# Side-chain swaps in a minibinder against YtcD

Target, the HTH-type transcriptional regulator YtcD from Pseudonocardiaceae: MTFLADCPTRTGLDLVSGTWTLVVMHALRDTAKRPRALREEIGGISAKSLNETLRRRERNRLVRHVKIAEAPPRVDYHLTELGRGLLLALDPLAAWVAEHESELPT

Starting minibinder: MSEEEEEAFEILLELALSFYKSVIQASKNGDESLVEEAYSILQKVAESFSKQTGNPESFSKAFEEMMEELRRNA

Every structure and binding effect described here is computed, not measured.

## E7N+E37D

Is the interaction with the target likely to be reinforced by E7N+E37D?

No, likely undermined, so the starting design remains the current lead. Binder E7 forms a salt bridge with target R61, and binder E37 hydrogen-bonds to target W96 and H100. Shorter side chains may not reach these partners, but the variant has no reliable model to confirm this.

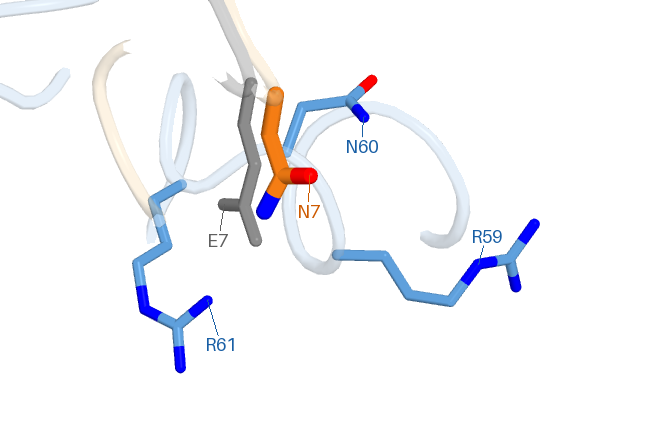
E7N near target R59, N60 and R61, with the old side chain gray, the new one orange and target residues blue. Here and below, any dashes link polar atoms that lie close in one sampled model; the text counts only contacts that most of the models share.

## L15I+S22A

Does the L15I+S22A variant show enhanced predicted affinity over the current lead?

Yes, enhanced, and both swaps carry forward. On the binder's first helix, I15 keeps leucine's contact with target L90 and adds L13, while A22, like serine, rests against target P105. Both plausibly suit these nonpolar partners, though neither can be credited alone.

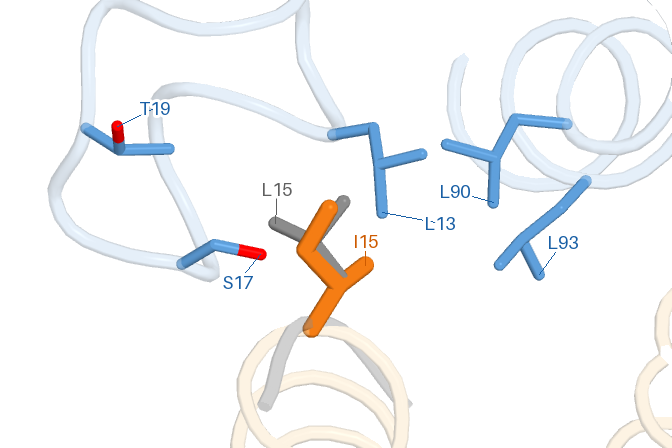
L15I near target L13, L90 and L93.

## E7L+V45I

Quick check on E7L+V45I: gain, loss, or wash?

A large predicted loss. Leucine cannot reproduce binder E7's salt bridge with target R61, and isoleucine adds bulk where binder V45 meets target A89. Either could matter, since the variant cannot be placed with confidence.

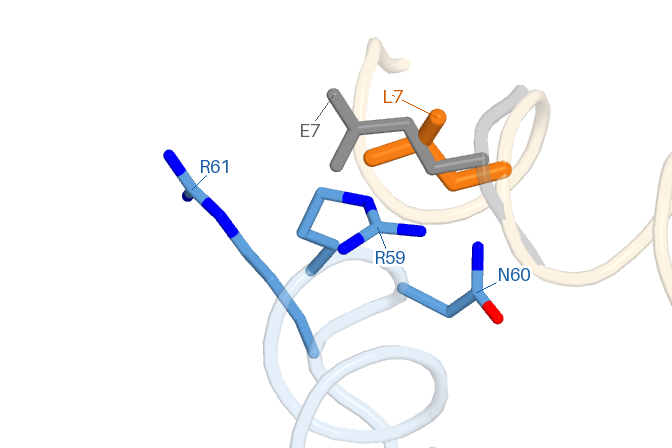
E7L beside target N60 and R61.

## E10S+E37M

How does E10S+E37M affect the binder's recognition of the target?

Predicted recognition suffers greatly. Binder E10 only grazes target N60, whereas binder E37 hydrogen-bonds to target W96. Methionine is a poor substitute in that bond, a possible cause that remains uncertain without a dependable structure.

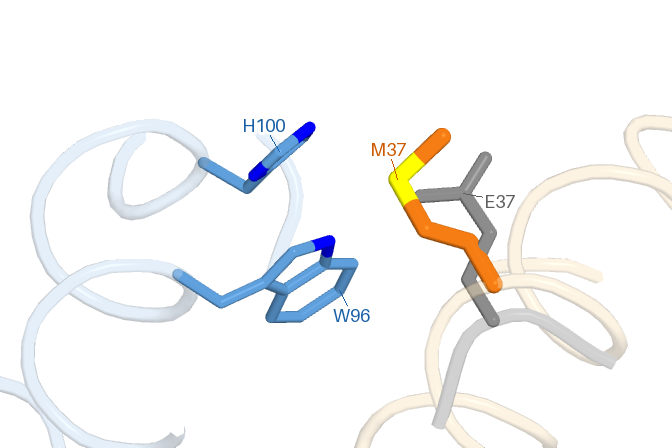
E37M beside target W96 and H100.

## E5Q+A26G

So if I introduce E5Q+A26G, does binding go down?

Yes, predicted binding drops. Binder position 5 skims target L82 either way. Glycine removes the methyl group that binder A26 sets against target L104, leaving faint contact with E103 and P105, and it may also loosen the binder's first helix.

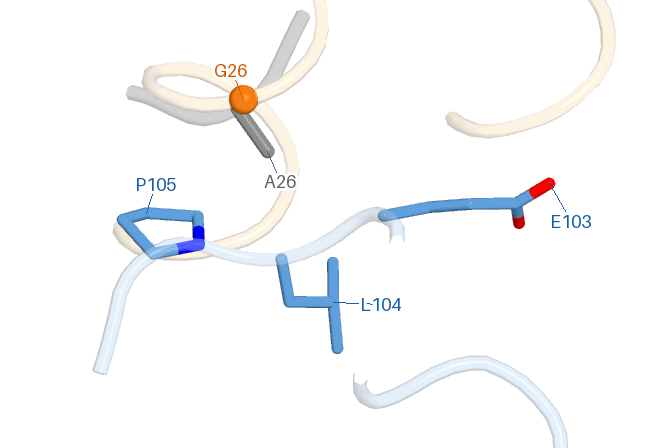
A26G near target E103, L104 and P105.

## E4D+I41L

Is E4D+I41L tolerated without loss of affinity?

Yes, and predicted affinity even improves greatly, making this the current lead. Binder D4 keeps the salt bridge with target R61, and second-helix L41 still lies against target L93 and W96. Nearby, binder E7 now packs against target R61, and binder A8 gains a backbone-to-backbone hydrogen bond with target N60. Similar chemistry in different shapes may seat the binder better.

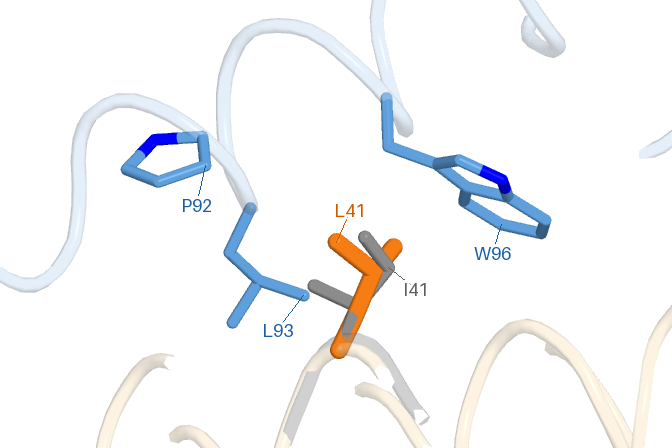
I41L near target P92, L93 and W96.

## E3K+E7N

Is E3K+E7N likely to reinforce the interaction?

No, it likely undermines it. Binder K3 loses glutamate's salt bridge with target R61, as expected for a positive charge facing arginine. Binder N7 still touches target N60 but leaves R61, and the backbone hydrogen bonds to N60 disappear.

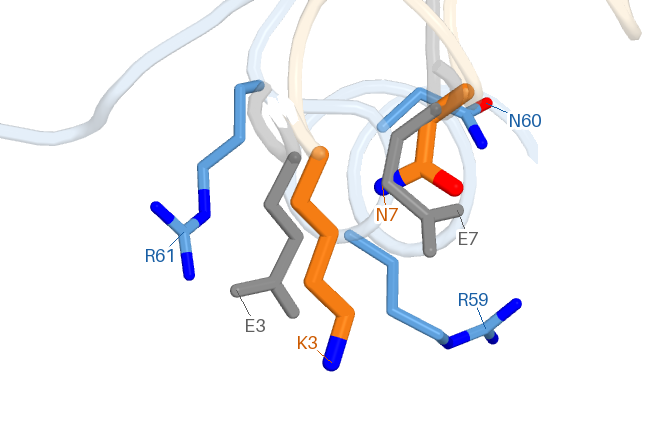
E3K+E7N beside target N60 and R61.

## L12M+Q25W

Does L12M+Q25W show enhanced affinity over the current lead?

No, computed affinity is sharply diminished. In the current lead, binder L12 meets target L86 and binder Q25 meets target P105. Flexible methionine or bulky tryptophan may fit poorly, but no trustworthy pose emerges to show which.

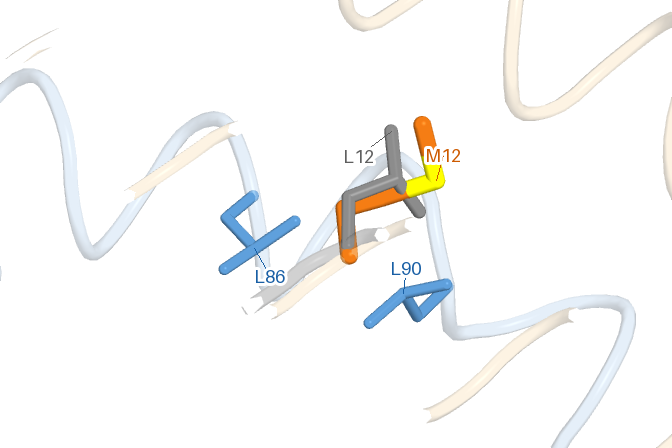
L12M near target L86 and L90.

## S18T+Q52H

Quick check on S18T+Q52H: gain, loss, or wash?

A large modelled loss. Binder T18 keeps target S17 and adds V16, while binder H52 stays against target G85, so local contacts do not explain it. Farther away, binder E7 loses its hold on target N60 and R61, suggesting a shifted first helix.

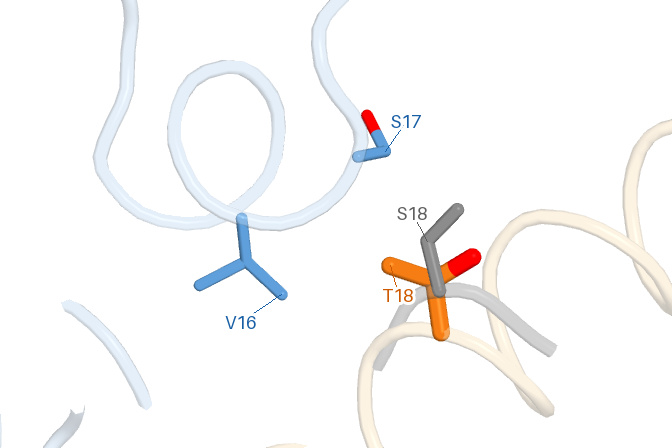
S18T beside target V16 and S17.

## E7N+A22L

What does E7N+A22L do to recognition of the target?

Recognition is predicted to suffer badly. Binder L22 reaches beyond target P105 to V16 and L104. However, binder N7 gives up target R61, and the backbone hydrogen bonds to target N60 vanish. The added nonpolar contact apparently cannot compensate, and may itself displace the helix.

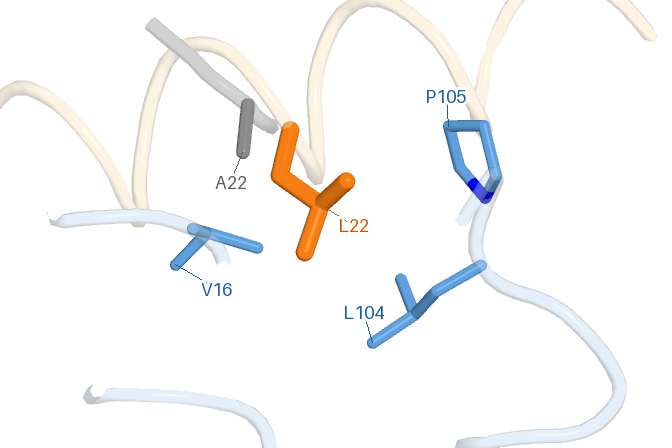
A22L among target V16, L104 and P105.

## L41F+V45Y

If I introduce L41F+V45Y, does binding go down?

Yes, modelled binding drops steeply. Both new rings on the binder's second helix reach target P92, and binder Y45 hydrogen-bonds to the backbone of target A89. Yet binder E7 and A8 lose their hydrogen bonds to target N60, perhaps because the larger rings tilt the binder.

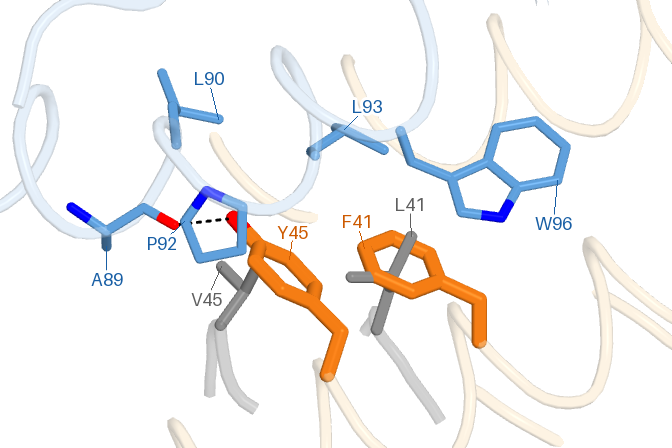
L41F+V45Y near target A89, P92, L93 and W96.

## D4A+V23L

Is D4A+V23L tolerated without loss of affinity?

No, much of the predicted affinity is lost. Binder A4 touches target R61 but has no charge for a salt bridge. Binder L23 leaves valine's partner, target W96, and merely brushes L104 and P105. Binder E7 also releases target N60 and R61, so both ends of the interface appear disturbed.

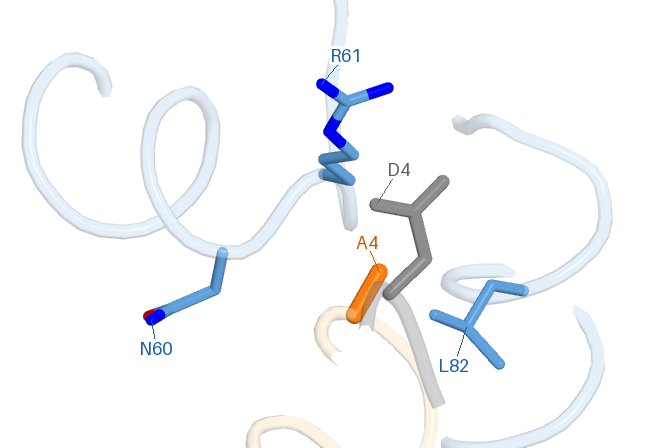
D4A near target N60, R61 and L82.

## D4L+A8I

Is the interaction likely to be reinforced by D4L+A8I?

No, likely severely undermined. Both new side chains settle against target L82, while the position 4 salt bridge to target R61 and the backbone hydrogen bonds to target N60 are lost. Hydrophobic packing seems a poor trade at this polar site.

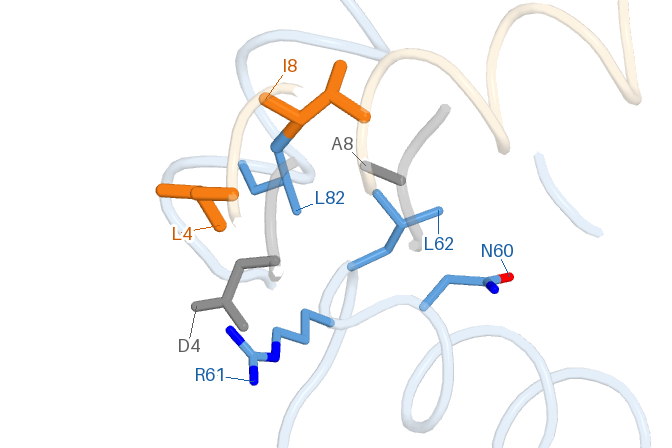
D4L+A8I near target N60, R61 and L82.

## A8L+I11M

Does the A8L+I11M variant show enhanced affinity over the current lead?

No, expected affinity is greatly diminished. Binder A8 lies close enough to target N60 for their backbones to bond, and binder I11 nestles against target R57, N60 and L62. Longer side chains might crowd this spot, though the variant's placement is too uncertain to tell.

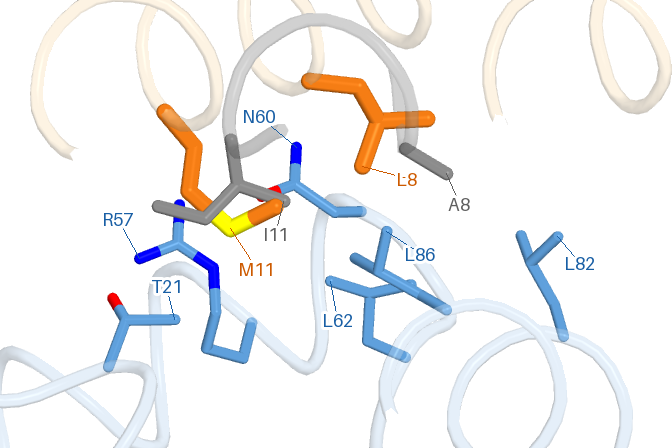
A8L+I11M near target R57, N60, L62 and L82.

## D4P+L34W

Quick check on D4P+L34W: gain, loss, or wash?

A predicted loss. Binder W34 extends from target W96 to H100 and E103, but binder P4 cannot form a salt bridge with target R61, and the backbone hydrogen bonds to N60 disappear. Those losses may outweigh anything the broader ring offers.

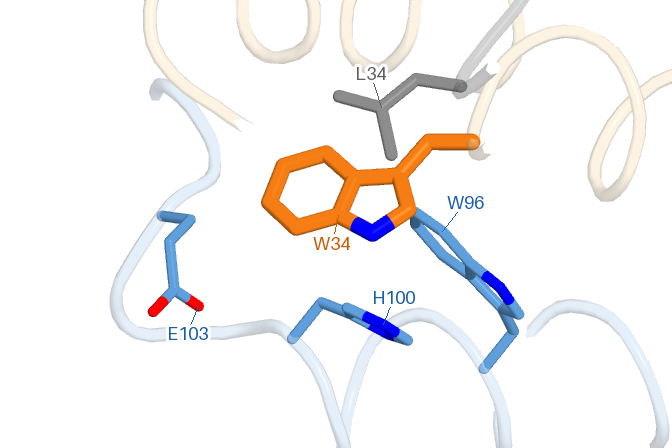
L34W beside target W96, H100 and E103.

## I11L+L34F

How does I11L+L34F affect recognition of the target?

Predicted recognition improves, and both swaps join the current lead. Binder L11 trades target N60 for nonpolar L86 while keeping R57 and L62. Binder F34 retains target W96 and adds H100 and L104. Binder D31 also no longer sits near the like-charged target E103. Better packing and less repulsion may both contribute, but the swaps are not tested separately.

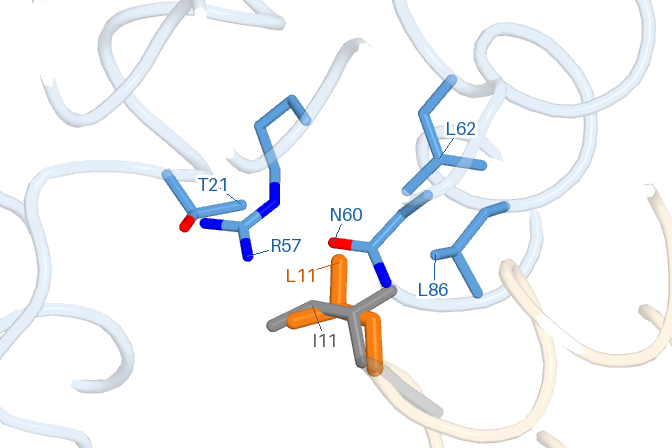
I11L near target R57, N60, L62 and L86.

## A16L+E64D

So if I introduce A16L+E64D, does binding go down?

Yes, computed binding drops. Binder L16 scarcely reaches target L93, and position 64, on the binder's third helix, has no lasting target contact either way. Binder V45 loses target L90 while binder Q52 gains a hydrogen bond to target G85, so the contacts offer no clear explanation.

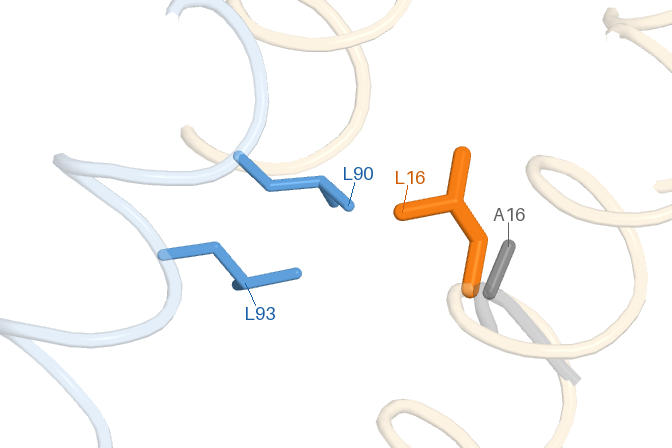
A16L near target L90 and L93.

## E4D+I11L+L15I+S22A+L34F+I41L

The best design overall combines these swaps, has a confidently modelled interface, and is predicted to bind far better than the start.

Final sequence: MSEDEEEAFELLLEIALSFYKAVIQASKNGDESFVEEAYSLLQKVAESFSKQTGNPESFSKAFEEMMEELRRNA

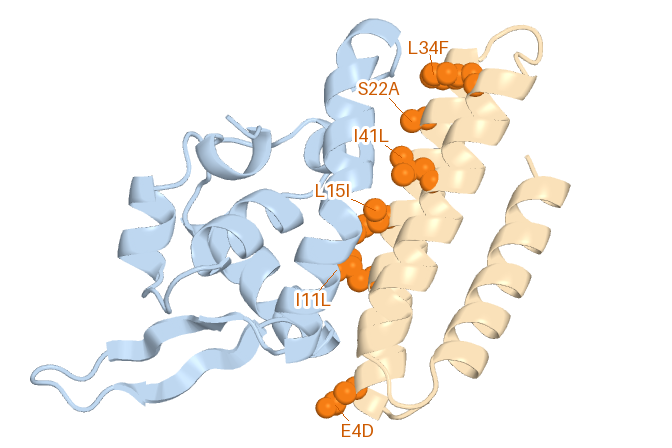
The final complex, with the target pale blue, the binder pale orange and side chains that differ from the start as orange spheres.

The predictions favor an acidic start to the binder's first helix, with E3, D4 and E7 around target R61 and a small A8 whose backbone can bond to target N60. Further along, they favor aliphatic L11, L12 and I15 against the target's leucines, aromatic F19 against target L93, W96 and V97, and compact A22 and A26 beside target P105 and L104.

On the second helix, the favored arrangement surrounds target W96 with aromatic F34, hydrogen-bonding E37 and aliphatic L41. Binder V45 and F49 cover the target's nonpolar stretch from L82 to L90.

The predictions disfavor variants that remove the acids near target R61, put glycine at binder position 26, or add bulk at binder positions 8, 22 or 45, although each of these swaps comes paired with another. Above all, they discourage gaining packing elsewhere at the expense of the polar contacts with target N60 and R61.